# Nanobody substitutions against ribosomal protein S3

Target, 30S ribosomal protein S3 from Gammaproteobacteria (possibly a single domain): MDYLIIGVVSFSGLYFHWWIYRRIQLWVRRDLALSMAGDDPQKRAWMLECLQQATRQKIRKQQLESWLREQSAQWDAGVRR

Starting binder, a 118-residue nanobody (VHH): EVQLVESGGGLVQPGGSLRLSCTASGMDGTIVGMGWYRQAPGNQRELAATIYTLYGTDYADSVKGRFTISRDKNTVYLQMNSLKPEDTAVYYCHLLVLSGDNGPLEYWGQGTQVTVSS

Folding the sequences together gives this model.
């Protein structure tokens, strides 16, 4: 057993954990947006579009929840023409 | 300004088919969903079918299996098969838009009459 085998195994483990971490983050963001919408299909669809907009605007992770709560409150205040 | 142009309504025999179309233009924002609501005389306006950009489709229980909604860019289509007299109503195109600064915006078409009678 040489250091090459140890390096490959270690890198594969780190890459796998990074990949899983990234998947969990995507799930958490989606779950956060949908948790504010309840069971209303229209609001769920709107919250998902808001999440995509937050990604385009590069909203920071620390600000995402408060930003999404603002969007949820706008929906609850009434859909406008 | 936002415009919704509806077409495809009319008179049809029970068991017949119609295809409704609605084209949206003039939006400032992202289309969240497009769909159709219907209102029979003396009743409240109710959902018939909606297709959402990121979420999927939603059908009223009374039309599942008979109506099919689809969308191509800014145009939504409602294929109505096996029509029944209780489907008689004015069908309104519905557009839900996410405006960047203004929150959720909803727009309605002028309505198209669908009449199912023997």
């Amino acid at each position: 057993m040489d250091y090459l085998i140890i390096g490959v195994v270690s890198f594969s483990g780190l890459y796998f954990h990074w990949w899983i971490y990234r998947r969990i983050q995507l799930w958490v963001r989606r779950d956060l947006a949908l948790s504010m919408a309840g069971d209303d299909p229209q609001k769920r669809a709107w919250m998902l579009e808001c999440l995509q907009q937050a990604t385009r605007q590069k909203i920071r992770k620390q600000q995402l929840e408060s930003w999404l709560r603002e969007q949820s409150a706008q929906w609850d205040a009434g859909v406008r023409r | 300004e936002v415009q919704l142009v509806e077409s495809g309504g009319g008179l049809v025999q029970p068991g017949g088919s119609l295809r409704l179309s609605c084209t949206a233009s003039g939006m400032d924002g992202t289309i969240v969903g497009m769909g159709w609501y219907r209102q029979a005389p003396g009743n409240q306006r109710e959902l018939a079918a909606t297709i959402y950009t990121l979420y999927g489709t939603d059908y009223a229980d009374s039309v599942k299996g008979r109506f099919t909604i689809s969308r191509d860019k800014n145009t939504v289509y409602l294929q109505m098969n096996s029509l029944k007299p209780e489907d008689t109503a004015v069908y309104y195109c519905h557009l839900l838009v996410l405006s960047g600064d203004n929150g959720p915006l909803e727009y309605w078409g002028q309505g198209t009459q669908v009449t199912v009678s023997s």

Residues are numbered sequentially along each chain, not by an antibody scheme. All structures and binding outcomes here are computed predictions, not measurements.

The site spans two helical stretches of the target and its C-terminal tail. The binder's CDR1 and CDR2 lie along the helix from Pro41 to Gln53, while CDR3 reaches across target Trp46 and Trp75 to the tail at Val79, Arg80 and Arg81. Each variant is compared with the parent, the best design up to that point.

## Pro104→Tyr

Pro104→Tyr, when placed in the parent, is predicted to shift binding very unfavorably. In CDR3, the proline nestles against target Trp46, Gln74, Trp75 and Val79, and its backbone hydrogen-bonds to that of Arg80. The variant has no reliable pose, but tyrosine is plausibly too bulky here and gives up proline's rigidity.

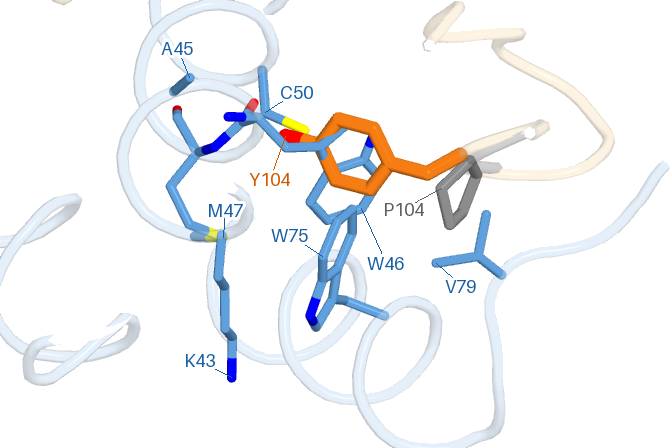
Pro104→Tyr laid onto the parent's pose near target Trp46, Trp75 and Val79, with the old side chain gray, the new one orange and target residues blue. These views use one predicted model apiece and draw its polar contacts as dashes; the description keeps to bonds found in a majority of the models.

## Leu54→Asn

Per the model, Leu54→Asn probably impairs recognition of the target severely. This CDR2 leucine rests against target Leu48, Glu49 and Gln52. The variant cannot be placed with confidence; a polar amide likely makes a poor substitute for leucine's nonpolar contact.

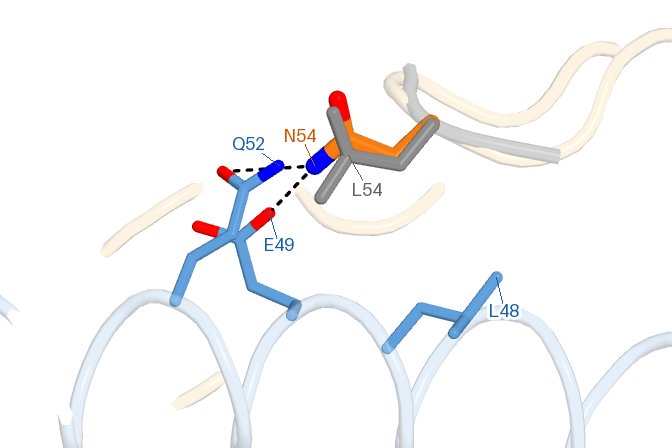
Leu54→Asn with target Leu48, Glu49 and Gln52.

## Leu54→Val

If Leu54→Val is introduced, the predicted verdict for binding is impairment. Valine stays nonpolar but is shorter and branches nearer the backbone. No dependable pose emerges, so a failure to reach target Leu48, Glu49 and Gln52 is only an inference.

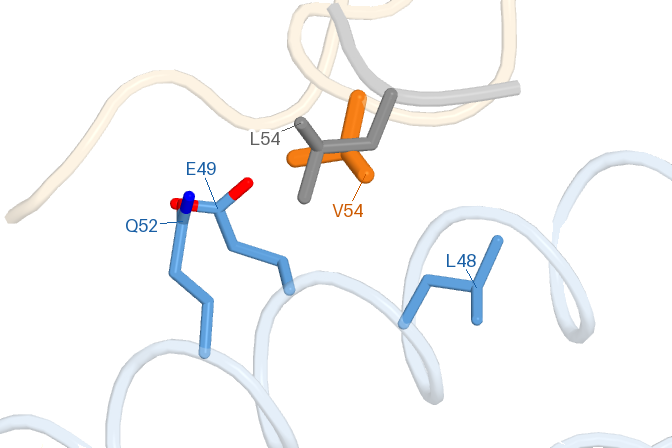
Leu54→Val beside target Leu48, Glu49 and Gln52.

## Tyr52→Phe

Tyr52→Phe is predicted to leave binding about where it was. Either ring at this CDR2 position covers target Pro41, Gln42 and Ala45, suggesting that the hydroxyl adds little. Elsewhere, binder Pro104 loses its backbone bond to Arg80 and Glu106 leaves Val79, at no evident cost. The parent keeps Tyr52.

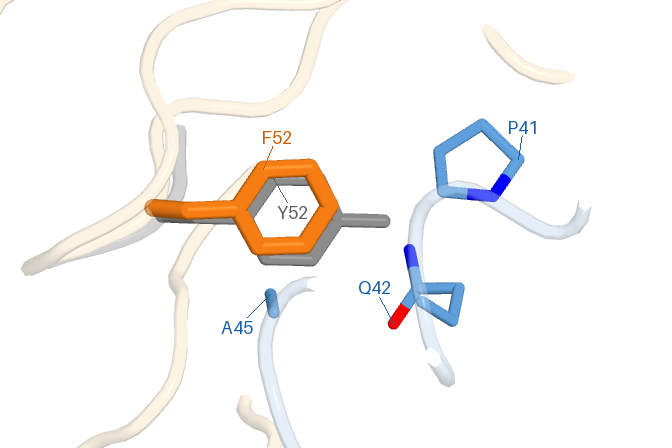
Tyr52→Phe with target Pro41, Gln42 and Ala45.

## Asn102→Asp

The model indicates that Asn102→Asp probably weakens recognition greatly. This CDR3 asparagine only grazes target Gln74 and Arg80, and the variant's placement is uncertain. Such light contacts do not explain why a negative charge costs so much.

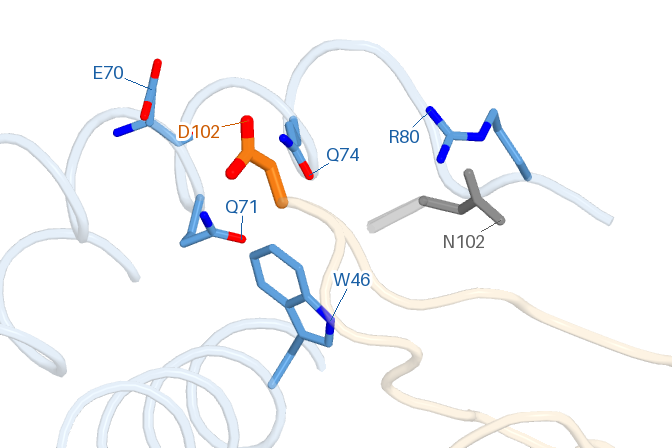
Asn102→Asp laid onto the parent's pose near target Glu70, Gln74 and Arg80.

## Tyr55→Lys

With Tyr55→Lys, the computed verdict is a large impairment. In CDR2, the tyrosine lies across target Pro41, Arg44, Ala45 and Leu48 and hydrogen-bonds to Arg44. Lysine yields no trustworthy pose. It removes the ring and probably brings a repelling positive charge close to Arg44.

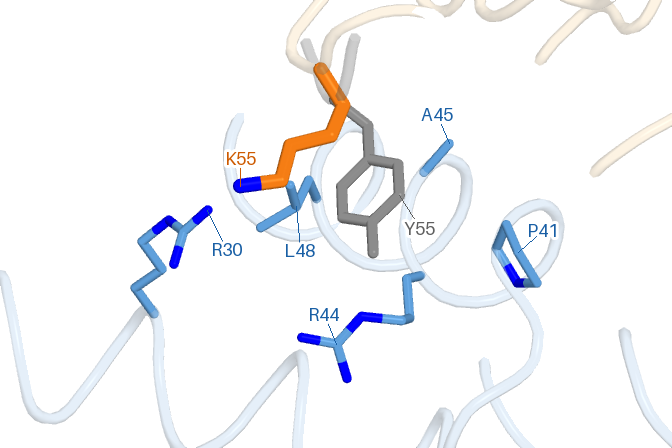
Tyr55→Lys laid onto the parent's pose near target Arg30, Arg44 and Leu48.

## Tyr55→Asp

Placed in the parent, Tyr55→Asp leaves predicted binding roughly unchanged. Aspartate gives up the contacts with target Pro41 and Ala45, still touches Leu48, and forms salt bridges with Arg30 and Arg44. Charge pairing appears to compensate for the missing ring, consistent with lysine's poor showing. The parent keeps Tyr55.

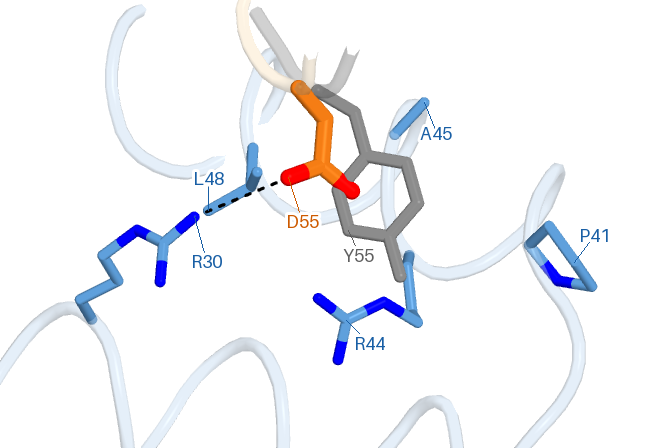
Tyr55→Asp with target Arg30, Arg44 and Leu48.

## Leu96→Phe

Per the model, Leu96→Phe probably impairs recognition. Leucine at this CDR3 position touches target Trp75, and phenylalanine also reaches Gln42 and Trp46. However, binder Pro104 loses its backbone bond to Arg80, Leu105 leaves Arg80, and Glu106 leaves Val79. The larger ring may gain local contact by pushing CDR3 away from the tail.

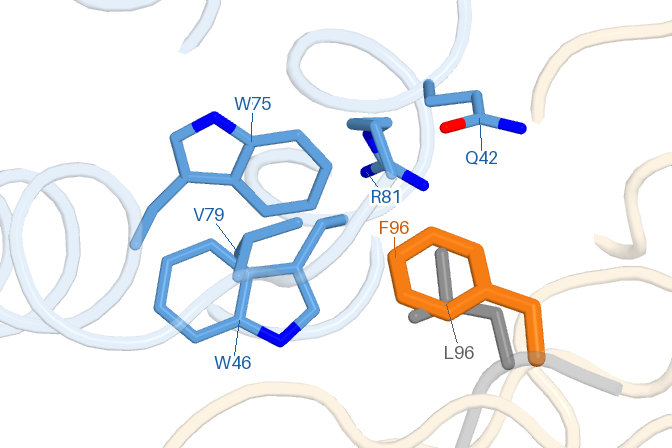
Leu96→Phe with target Gln42, Trp46 and Trp75.

## Leu54→Asp

If Leu54→Asp is introduced, the expected result is weaker binding. No reliable pose replaces leucine's contacts with target Leu48, Glu49 and Gln52. Together with asparagine and valine, this suggests a need for both length and nonpolar character, though it does not explain why asparagine fares worst.

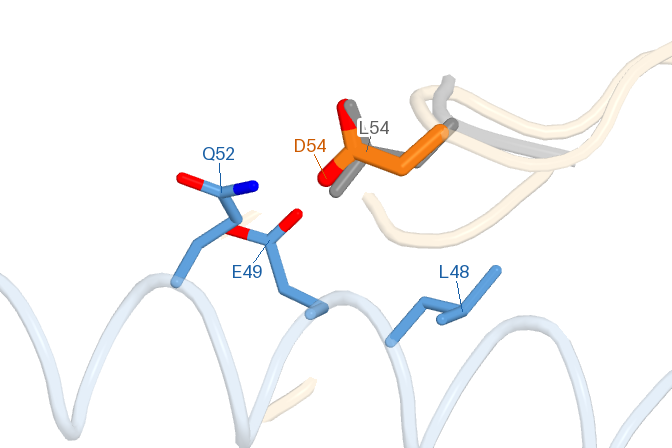
Leu54→Asp beside target Leu48, Glu49 and Gln52.

## Leu98→Arg

Leu98→Arg, when placed in the parent, shifts predicted binding favorably. In CDR3, the leucine touches target Trp46, Glu49, Cys50 and Gln53. Arginine loses Cys50, keeps the others and adds a hydrogen bond to Gln71. Its long aliphatic stem seems to stand in for leucine while its polar tip reaches the second helical stretch. This variant becomes the parent.

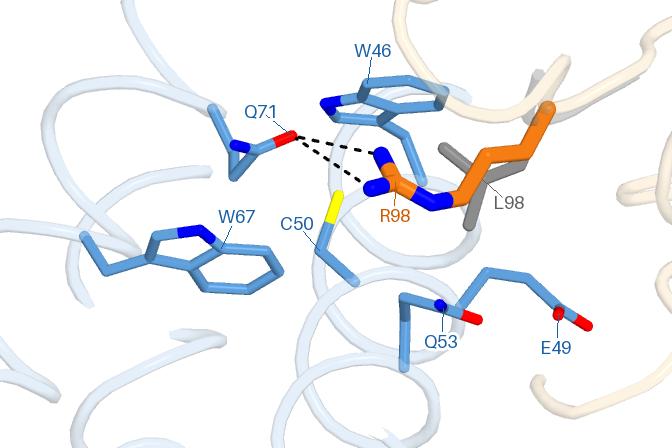
Leu98→Arg with target Trp46, Glu49, Gln53 and Gln71.

## Pro104→Asp

According to the model, Pro104→Asp probably damages recognition badly. The variant has no credible placement, and it would put a charge where proline meets target Trp46, Trp75 and Val79. With tyrosine also strongly disfavored, proline's compact, rigid, nonpolar ring looks important.

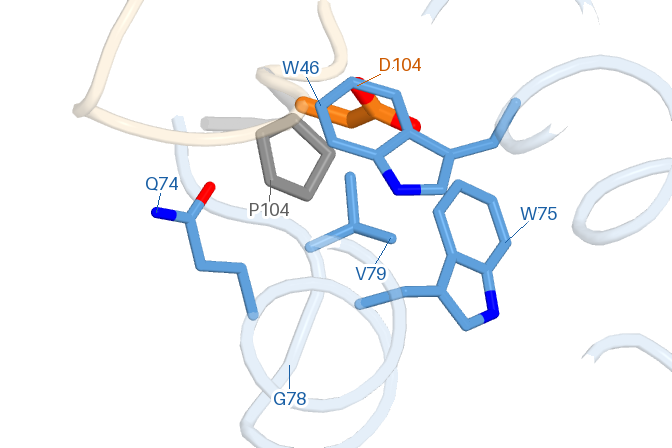
Pro104→Asp laid onto the parent's pose near target Trp46, Trp75 and Val79.

## Asp58→Met

For Asp58→Met, the predicted verdict is a large impairment. This CDR2 aspartate just brushes target Pro41, and methionine contacts it more fully. Yet binder Pro104 and Glu106 both lose their backbone bonds to Arg80, and Leu105 loses contact with it. The local contacts do not explain this distant loosening.

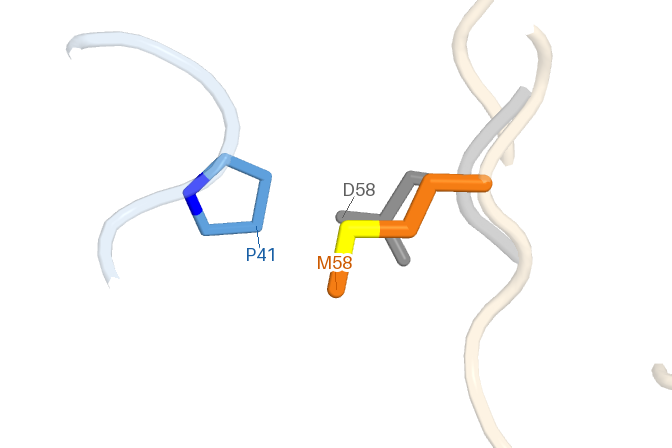
Asp58→Met with target Pro41.

## Tyr55→His

Tyr55→His is predicted to shift binding sharply for the worse. Histidine still touches target Arg44, Ala45 and Leu48 but loses Pro41 and the hydrogen bond to Arg44. Binder Thr30 gains contact with Glu49, while Pro104's backbone bond and Leu105's contact with Arg80 disappear, as does Glu106's contact with Val79. Histidine apparently offers neither tyrosine's reach nor aspartate's compensating charge.

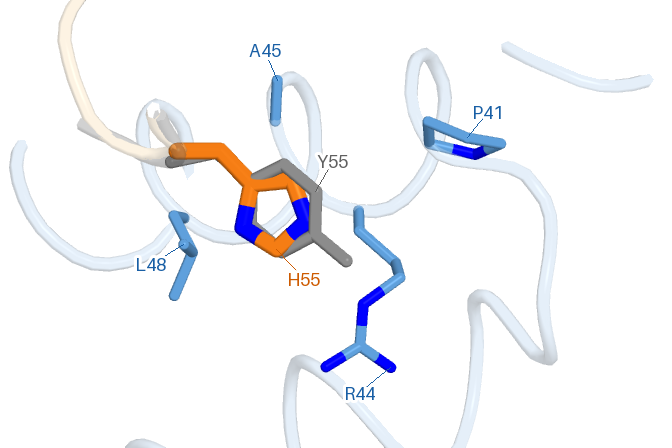
Tyr55→His with target Pro41, Arg44, Ala45 and Leu48.

## Val32→Leu

Per the model, Val32→Leu probably reduces recognition. The CDR1 valine sits against target Ala45, Trp46 and Glu49, and leucine loses Ala45. Binder Thr30 picks up Glu49 and Leu96 picks up Gln42, but Arg98 leaves Gln53. The extra bulk may reseat the binder less snugly on the helix.

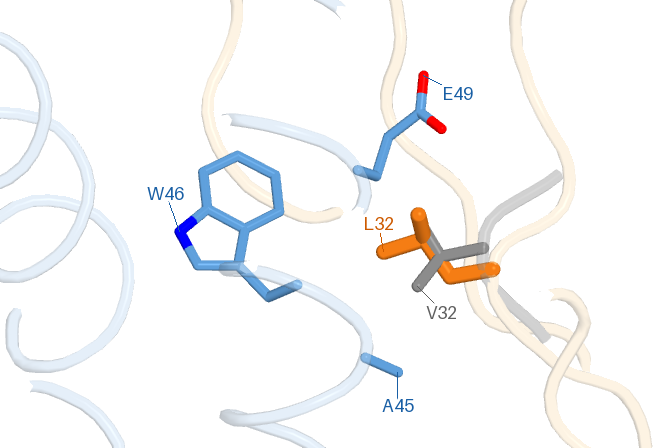
Val32→Leu with target Ala45, Trp46 and Glu49.

## Leu96→Gln

If Leu96→Gln is introduced, the computed verdict is severe impairment. The variant gives no dependable pose, but a polar amide probably suits the contact with target Trp75 poorly. Since phenylalanine also falls short, the position appears to favor a nonpolar side chain of moderate size.

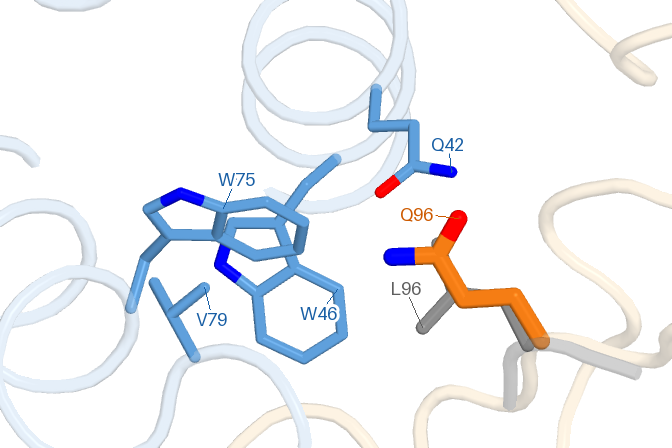
Leu96→Gln with target Gln42, Trp46, Trp75 and Val79.

## Leu105→Ala

In the parent, Leu105→Ala produces a favorable shift in predicted binding. Alanine retains this CDR3 position's contact with target Arg80. Binder Glu106 gains contact with Arg81, while Arg98 loses Glu49. Trimming the side chain may let the tail settle more comfortably against CDR3. The substitution is carried forward.

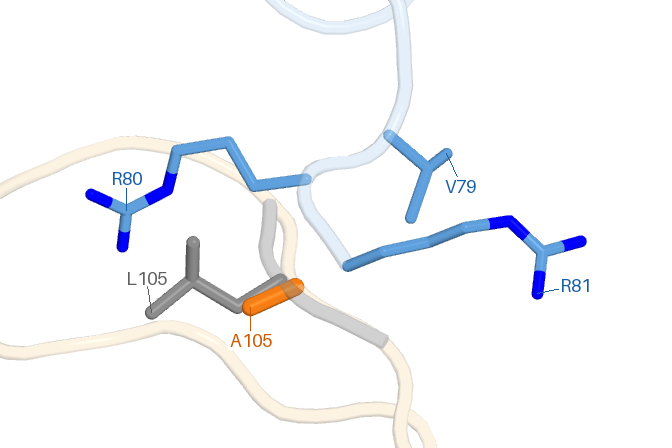
Leu105→Ala with target Val79, Arg80 and Arg81.

## Final design

The best design carries Leu98→Arg/Leu105→Ala: EVQLVESGGGLVQPGGSLRLSCTASGMDGTIVGMGWYRQAPGNQRELAATIYTLYGTDYADSVKGRFTISRDKNTVYLQMNSLKPEDTAVYYCHLLVRSGDNGPAEYWGQGTQVTVSS

Its predicted binding is far better than that of the starting nanobody, and its modelled interface is moderately confident. At the tail, binder Ser99 hydrogen-bonds to target Arg80, and Glu106 forms a salt bridge with Arg81.

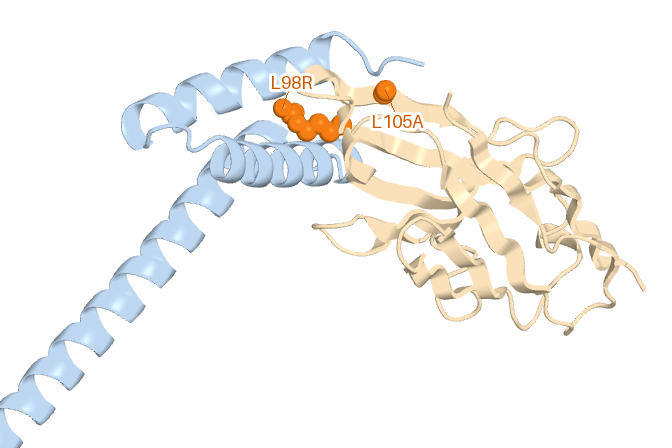
The final complex, with the target pale blue, the binder pale orange and the side chains that differ from the start as orange spheres.

## What the target wants from a binder

Along the target's Pro41–Gln53 helix, the predictions favor close-fitting, largely nonpolar side chains: valine at binder position 32, leucine at 54, and tyrosine or phenylalanine at 52. Position 55 needs a partner for target Arg44, either a hydrogen-bonding tyrosine or a salt-bridging aspartate. Framework Tyr37 hydrogen-bonds to target Gln42, although no variant tests it.

Around target Trp46 and Trp75, they favor leucine at binder position 96, proline at 104, and an arginine at 98 that extends to target Gln71. At the tail, they prefer a small side chain at 105, with Pro104 and Glu106 bonding to the backbone of target Arg80. Several weaker variants loosen this grip on the tail, although Tyr52→Phe shows that a partial loss can be tolerated.

The predictions disfavor extra bulk at binder positions 32, 96 and 104, polar or charged replacements at 54, 96 and 104, valine at 54, and lysine or histidine at 55. They also favor retaining Asp58 and Asn102, where the substitutions tried are costly despite the lightness of the original contacts.